# Tuning a nanobody against ribosomal protein bL21

The target was bL21, a protein of the large ribosomal subunit, from an unclassified Candidatus Omnitrophota bacterium.

Target sequence: MSGYAIVEAGGRQWRVEPGTQLRVNRLDAAVGSRHVIDRVLLAGDGTTVQVGQPYLPGAKVLCEVLEQTKGPKVITYKFRRRENYRKTVGHRQQLTKLLVKDIQI

Its site lay mostly on strands, with hydrophobic side chains (Y4, I6, L41, L42, V49, V51) alongside a more polar set (E8, R12, Q13, R15) and a loop bearing P54 and Y55.

The binder was a nanobody, numbered here sequentially along its chain and not by an antibody scheme.

Starting sequence: DVQLVESGGGLVQPGGSLRLSCAASGDISSIYLNGWYRQAPGKQRELVATITSMDITFYADSVKGRFTISRDNAKNTVYLQMNSLRPEDTAVYYCNAKTRDERGRTGNYWGQGTLVTVSS

A model of the two together, with the target as the first chain:
């Protein structure tokens, strides 16, 4: 009954419906602002479905920017047996959390 | 260009299972969406299932829970596992591939179809 879509965002593909939260590479957008995903590969409502070629013309997924955040810390443990070398290197990817509000076909 | 060859259709009793295969050749790296469609006599072709290049799937409500689409990239083959078949699943099943290249050109390719008959 509720709408859903398959979209491309941030170099990835996502199955979304209203209420879905996405974590994409950082967007230059204020928390609370709107963000529109228009790269919609497929959308439907359970009884009908439309497939894009590659994107559905006019289809939009409306999002709210929830948070500018960082992903999990990725720790690289470096160990070189002959040099008695141990080092921990941390890295965190900058992310934007989006809340899907509506899917317009 | 992309060439698609379906196989696996046949006659089956209600409640039975079949697995359809769609072997792809040609410029397969440009495929962004594979799909299975079906067409019953006197009806329009309808979407059954799709799978994206990143393995995100979709199923029509009429087959959800009974059919599974999958892809074996080593064999360049897309499958449709059809379980709990019903007479209303009787149709010619078509494999589809949609392509896009780096210049924005798109393609839409179909196999010849394979007949599935579900009958007592």
């Amino acid at each position: 009954m509720s709408g859903y879509a398959i979209v491309e965002a941030g170099g990835r593909q996502w199955r979304v419906e209203p209420g879905t939260q996405l974590r994409v590479n950082r967007l230059d957008a204020a928390v609370g602002s709107r963000h529109v995903i228009d790269r919609v590969l497929l959308a439907g409502d359970g009884t009908t479905v439309q497939v894009g070629q590659p994107y559905l013309p006019g289809a939009k997924v409306l999002c709210e920017v929830l948070e500018q955040t960082k992903g999990p810390k990725v720790i690289t443990y470096k160990f070189r047996r002959r040099e008695n070398y141990r080092k921990t290197v941390g890295h965190r990817q900058q992310l934007t959390k989006l809340l899907v509000k509506d899917i317009q076909i | 260009d992309v060439q698609l060859v379906e196989s696996g259709g046949g006659l089956v009793q209600p409640g039975g299972s079949l697995r359809l295969s769609c072997a792809a050749s040609g410029d397969i790296s440009s495929i962004y969406l594979n799909g299975w469609y079906r067409q019953a006599p006197g009806k329009q072709r309808e979407l059954v299932a799709t799978i994206t290049s990143m393995d995100i799937t979709f199923y029509a409500d009429s087959v959800k829970g009974r059919f599974t689409i999958s892809r074996d990239n080593a064999k360049n083959t897309v499958y449709l596992q059809m379980n709990s078949l019903r007479p209303e699943d009787t149709a010619v099943y078509y494999c589809n591939a949609k392509t896009r290249d780096e210049r924005g050109r798109t393609g839409n390719y179909w196999g010849q179809g394979t007949l599935v008959t579900v009958s007592s």

All structures and outcomes below were computed, and none was measured. Each mutant was built on the best design so far, called the template, and compared with it. Mutations always belong to the binder, and the residues they contact belong to the target.

## 1. L33M+M54L

L33, in CDR1, grazed the target's V51, while M54, in CDR2, lay against R12 and Q13. Computationally, the mutant bound less well than the template. M33 made only glancing contact with L41 and V51, and L54 kept Q13 but lost R12, perhaps because branched leucine has less reach than methionine.

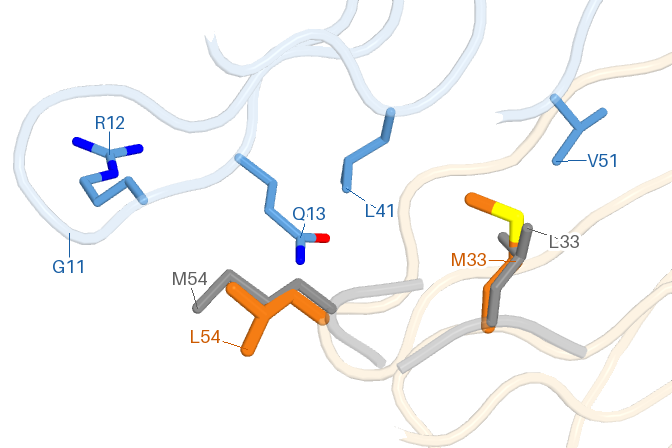
M54L and L33M near target R12, Q13, L41 and V51, with old side chains gray, new ones orange and target residues blue. The close-ups each come from a single predicted structure, whose polar contacts are dashed; only those that persist from model to model count as bonds in the text.

## 2. I56F

I56, in CDR2, rested on the target's I6 and Q13. With phenylalanine there, predicted binding dropped sharply. The model could not place the mutant reliably, so no contacts explained the loss, though the ring may have lacked room in this setting.

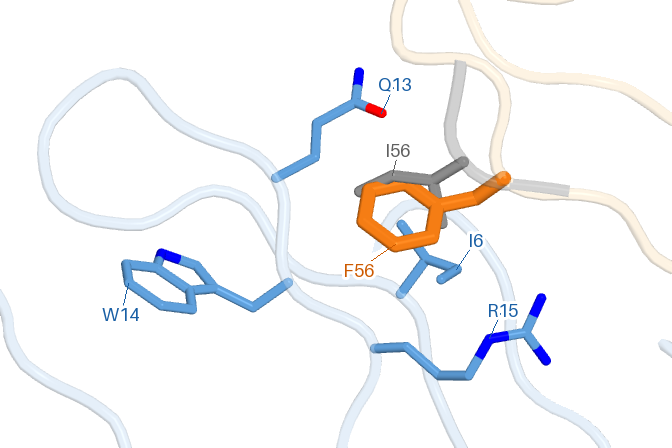
I56F beside target I6, Q13, W14 and R15.

## 3. M54E+F58I

M54 touched the target's R12 and Q13, and F58, also in CDR2, covered Y4, L42 and V49. This mutant was expected to bind more strongly and became the template.

E54 kept methionine's contacts while adding a salt bridge to R12 and hydrogen bonds with Q13 involving the backbone. I58 retained the hydrophobic patch and reached I6, and the binder's S53 gained a hydrogen bond to Q13. An acid facing an arginine was a plausible source of the gain, but neither mutation was tested alone.

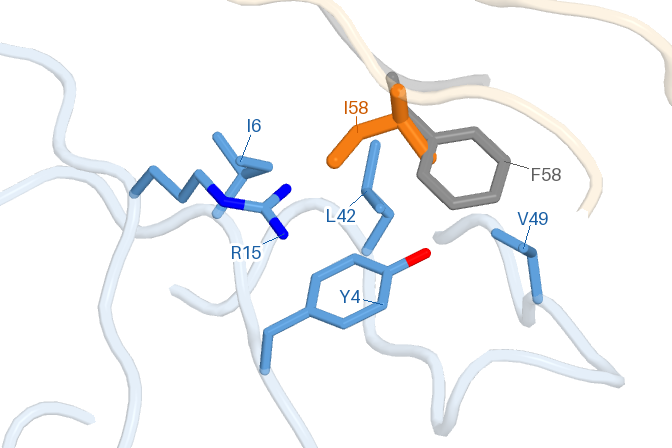
F58I among target Y4, I6, R15, L42 and V49.

## 4. Y32H+T52I

Y32, in CDR1, leaned on the target's L41 and P54, and T52, in CDR2, hydrogen-bonded to Q13. In the computation, the mutant compared very poorly with the template, and its placement was uncertain. Histidine offers less hydrophobic surface and isoleucine has no hydroxyl, so either could have been responsible.

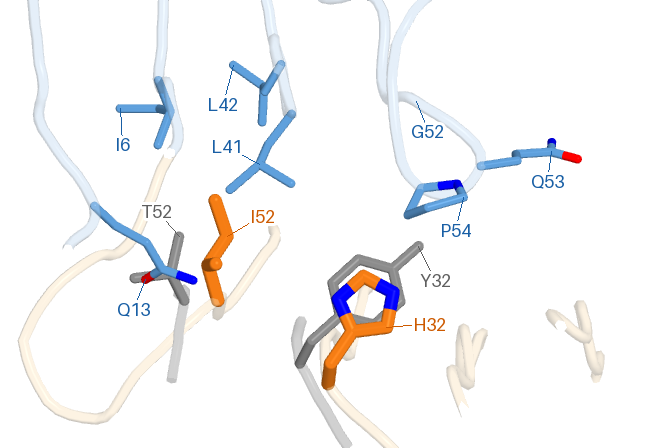
Y32H and T52I near target Q13, L41 and P54.

## 5. I58F+E102D

I58 contacted the target's Y4, I6, L42 and V49, whereas E102, in CDR3, had no lasting partner. Modelled binding held steady, and the template was kept. F58 gave up I6, and D102 also stayed free of the target. Since restoring phenylalanine seemed to cost little, E54 probably accounted for much of the gain in mutant 3.

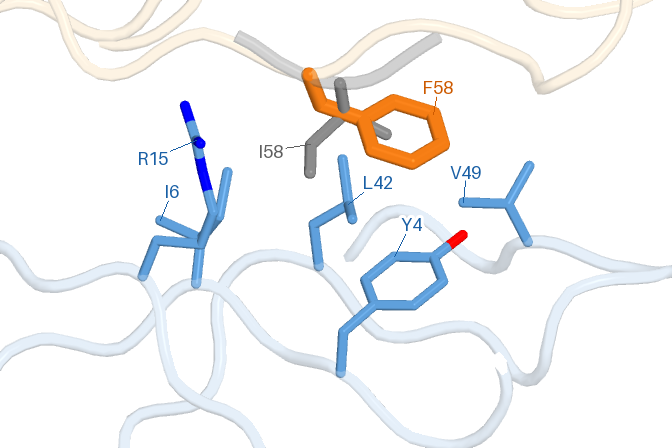
I58F among target Y4, I6, R15, L42 and V49.

## 6. T52Q+E54Y+R100L

T52 hydrogen-bonded to the target's Q13, and E54 engaged R12 and Q13. R100, in CDR3, formed a salt bridge with E8, touched P54 and hydrogen-bonded to Y55. The mutant was expected to bind far more weakly, and no dependable complex emerged. Removing the charge pairs in CDR2 and CDR3 together was a likely cause, although blame could not be divided.

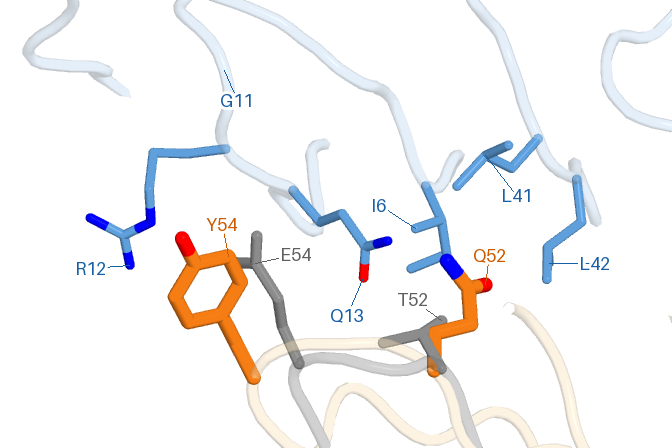
E54Y and T52Q, laid onto the template's pose, near target I6, R12 and Q13.

## 7. R100W

This mutation singled out R100, the partner of the target's E8, P54 and Y55. Computationally, the mutant bound far less well. W100 lay against P54 and Y55 but lost the salt bridge and hydrogen bond, and the binder's E54 lost its backbone hydrogen bond to Q13. Aromatic bulk apparently could not replace a positive charge beside E8.

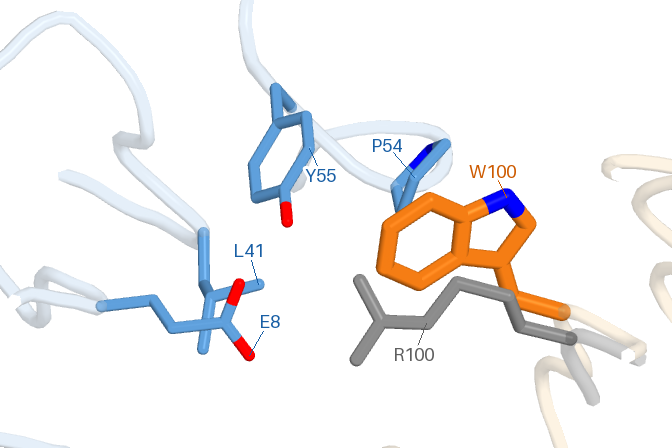
R100W beside target E8, L41, P54 and Y55.

## 8. Y32W+L33S+K98D

Y32 sat on the target's L41 and P54, L33 brushed V51, and K98, in CDR3, rested against V51. Predicted binding fell steeply.

The nanobody docked differently, with W32 on the target's L62 and D102, S33 skimming K101, and D98 forming salt bridges with R34 and K101. These contacts probably represented a poor fallback once the original fit was disrupted.

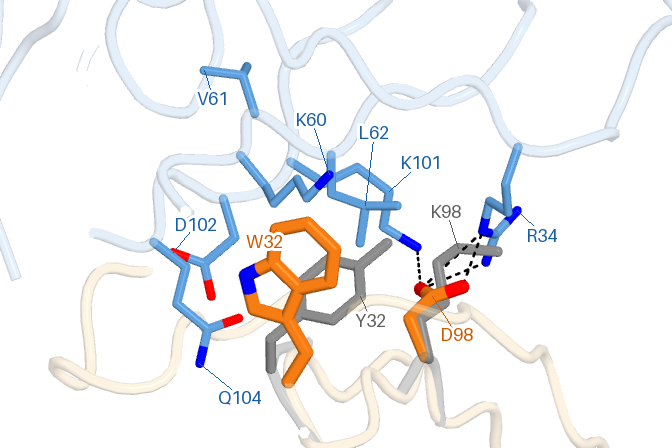
Y32W and K98D, with the old binder laid onto the new pose, near target R34, L62, K101 and D102.

## 9. Y32Q+S53I

Y32 bridged the target's L41 and P54, and S53, in CDR2, hydrogen-bonded to Q13. Weaker binding was expected of this mutant.

Q32 kept only P54, while I53 lay against Q13 and bonded to it through its own backbone. The binder's T52 and K98 gained contacts, but R100 lost its bonds to E8 and Y55, and E54 its bond to the Q13 backbone. Those losses likely outweighed the gains.

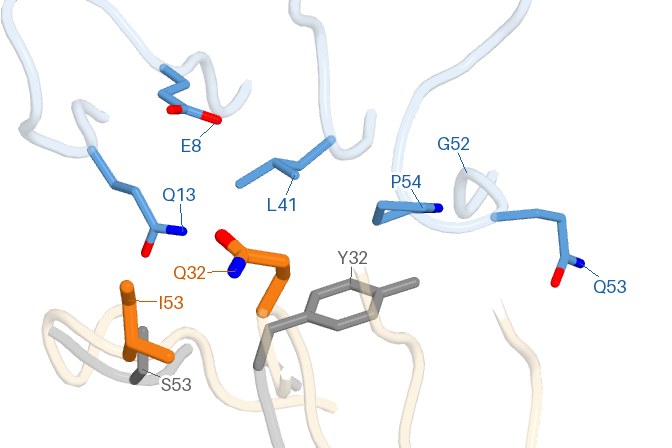
Y32Q and S53I near target E8, Q13, L41 and P54.

## 10. I56F

The mutation from mutant 2 returned on the template carrying E54 and I58, where I56 touched the target's I6, Q13 and W14. Computationally, it bound more favorably and became the template.

F56 kept those contacts and extended to R15. The binder's L33 picked up L42 as I58 released it, and E54 lost its backbone hydrogen bond to Q13. The smaller residue at 58 may have made room for the ring, or E54 may have steadied the loop. Either way, a mutation's value depended on its neighbors.

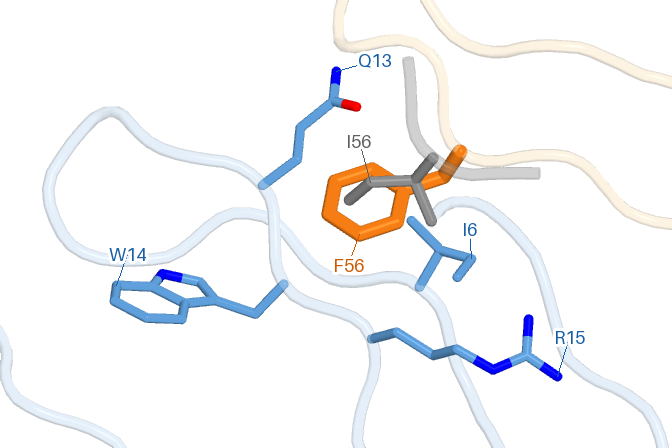
I56F beside target I6, Q13, W14 and R15.

## 11. L33M+E54F+F56V

L33 touched the target's L42, E54 paired with R12 and bonded to the Q13 backbone, and F56 spanned I6, Q13, W14 and R15. Modelled binding dropped heavily.

M33 moved to L41, which the binder's Y32 lost, and I58 traded V49 for R15. V56 kept the same partners with a smaller side chain. F54 still lay on R12 and Q13 but without the salt bridge or hydrogen bond, suggesting that mere contact was not enough.

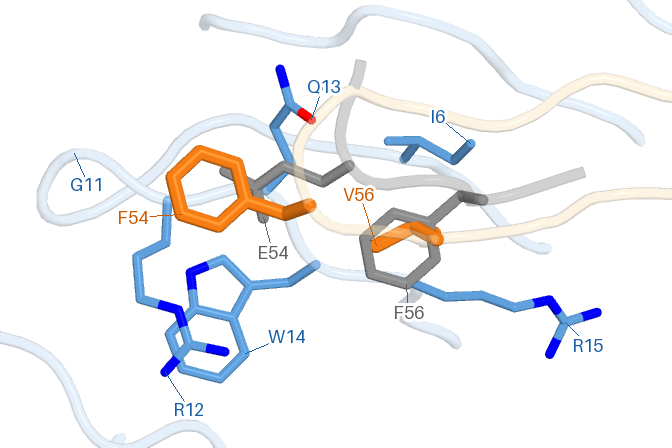
F56V and E54F near target I6, R12, Q13, W14 and R15.

## 12. S53N+I58V+E102D

S53 hydrogen-bonded to the target's Q13, I58 touched Y4, I6 and V49, and E102 remained unengaged. The mutant was expected to bind more strongly and became the template.

N53 preserved the bond to Q13, V58 kept Y4 and V49, and D102 found no regular partner. The binder's T57 gained a backbone hydrogen bond to R15. A smaller residue at 58 perhaps let CDR2 settle closer, though no mutation could be credited alone.

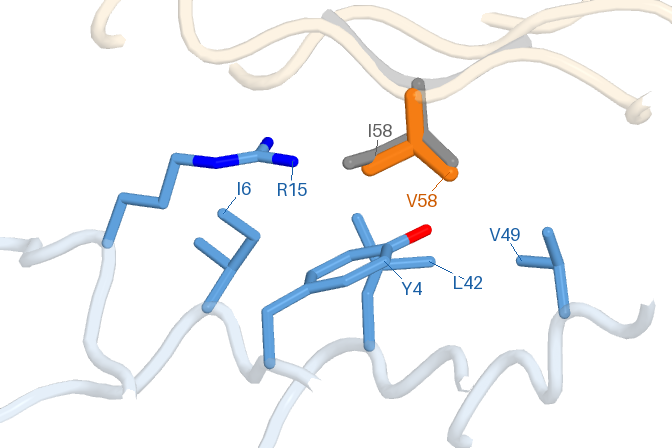
I58V among target Y4, I6, R15, L42 and V49.

## 13. F56I+V58F

F56 covered the target's I6, Q13, W14 and R15, and V58 met Y4 and V49. Computationally, restoring the starting residues gave poorer binding. I56 no longer reached R15, and F58 took L42 while the binder's L33 lost it. The ring seemed better placed at 56 than at 58.

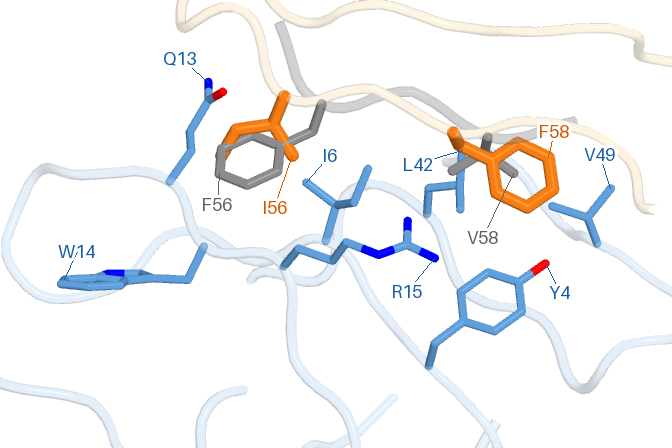
F56I and V58F near target Y4, I6, R15, L42 and V49.

## 14. Y32D+E54W+K98R

Y32 rested on the target's L41 and P54, and K98 skimmed V51, G52 and Q53. E54 lay along R12 and bonded to the Q13 backbone, though this template no longer showed its salt bridge. Predicted binding declined.

D32 made no persistent contact, and W54 stayed on R12 and Q13 without the hydrogen bond. R98 bonded to the G52 backbone and touched P54, while the binder's R100, T106 and N108 added contacts on that loop. These gains apparently fell short of offsetting the losses.

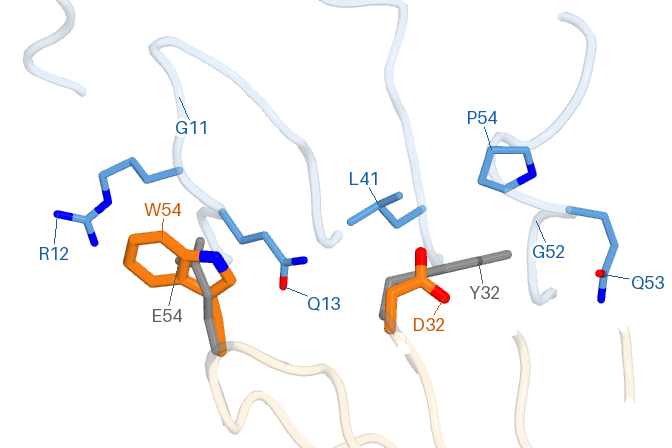
E54W and Y32D near target R12, Q13, L41 and P54.

## 15. Y32D

Here Y32, the partner of the target's L41 and P54, was mutated alone. Much weaker binding was expected. D32 failed to engage, the nanobody shifted, and both the T57 bond to R15 and the R100 salt bridge to E8 disappeared.

The tyrosine's ring thus seemed to position the whole interface. The milder loss in mutant 14 suggested that its other mutations had partly compensated.

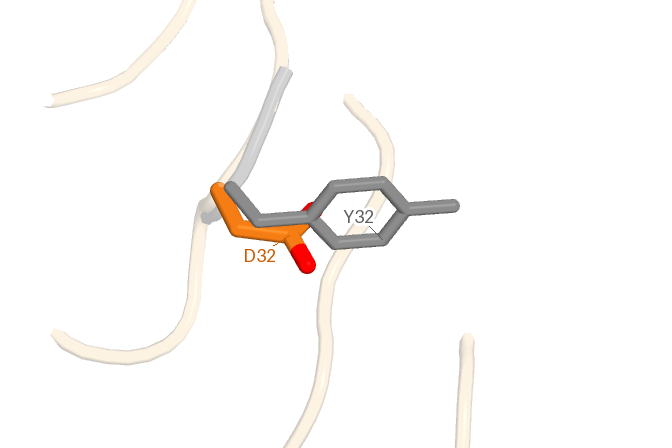
Y32D, with the old binder laid onto the new pose and no target residue close enough to draw.

## 16. L33R+R100Q

L33 touched the target's L42, and R100 bonded to E8 and Y55 while lying near the like-charged R39. Computationally, the mutant fared far worse, with no trustworthy binding mode. It put a charge by a hydrophobic patch and removed the charge facing E8, and either could have hurt.

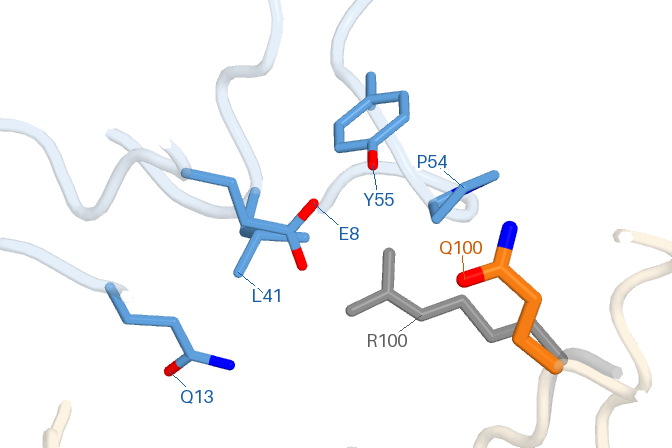
R100Q, laid onto the template's pose, near target E8, P54 and Y55.

## 17. Y32Q+E54Y+R100I

Y32 contacted the target's L41 and P54, E54 met R12 and Q13, and R100 bonded to E8 and Y55. Modelled binding dropped.

Q32 and I100 touched only P54, and the binder's T57 lost its bond to R15. Y54 stayed on R12 and Q13 and hydrogen-bonded to the G11 backbone, while the binder's L33, L47 and K98 gained contacts. This repacking may have cushioned the loss of the ring at 32 and the charge at 100.

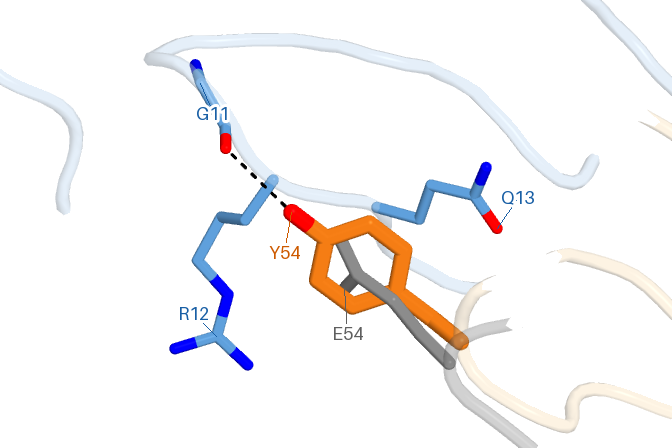
E54Y beside target G11, R12 and Q13.

## The resulting design

Mutant 12 was the best overall, differing from the start by S53N+M54E+I56F+F58V+E102D. It was predicted to bind far better than the starting nanobody, with a confidently modelled interface.

Final sequence: DVQLVESGGGLVQPGGSLRLSCAASGDISSIYLNGWYRQAPGKQRELVATITNEDFTVYADSVKGRFTISRDNAKNTVYLQMNSLRPEDTAVYYCNAKTRDDRGRTGNYWGQGTLVTVSS

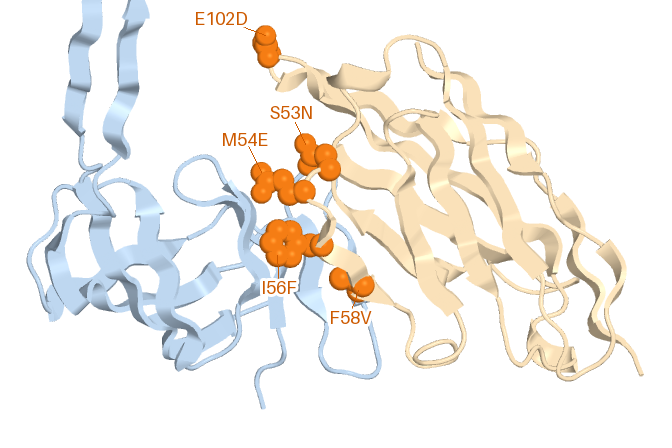
The whole final complex, with the target pale blue, the binder pale orange and side chains that differ from the start as orange spheres.

## What this target wanted

The predictions favored tyrosine at binder position 32, against the target's L41 and P54, and arginine at 100, facing E8 and Y55. Every mutant altering either had weaker predicted binding, and Y32D and R100W were each very costly alone.

In CDR2, they favored small polar residues at 52 and 53 to hydrogen-bond with Q13, and glutamate at 54 beside R12 and Q13. Mutants with an aromatic at 54 all lost ground, though always alongside other mutations. Phenylalanine at 56 suited the surface from I6 to R15 once E54 and a smaller hydrophobic residue at 58 were present. Valine at 58 covered Y4 and V49, with the T57 backbone bonding to R15.

The binder's L33 and framework L47 completed the hydrophobic contact at L42 and V49, while position 102 appeared to matter little. The predictions argued against giving up the ring at 32, removing the charge at 100, or trading CDR2's polar bonds for hydrophobic bulk.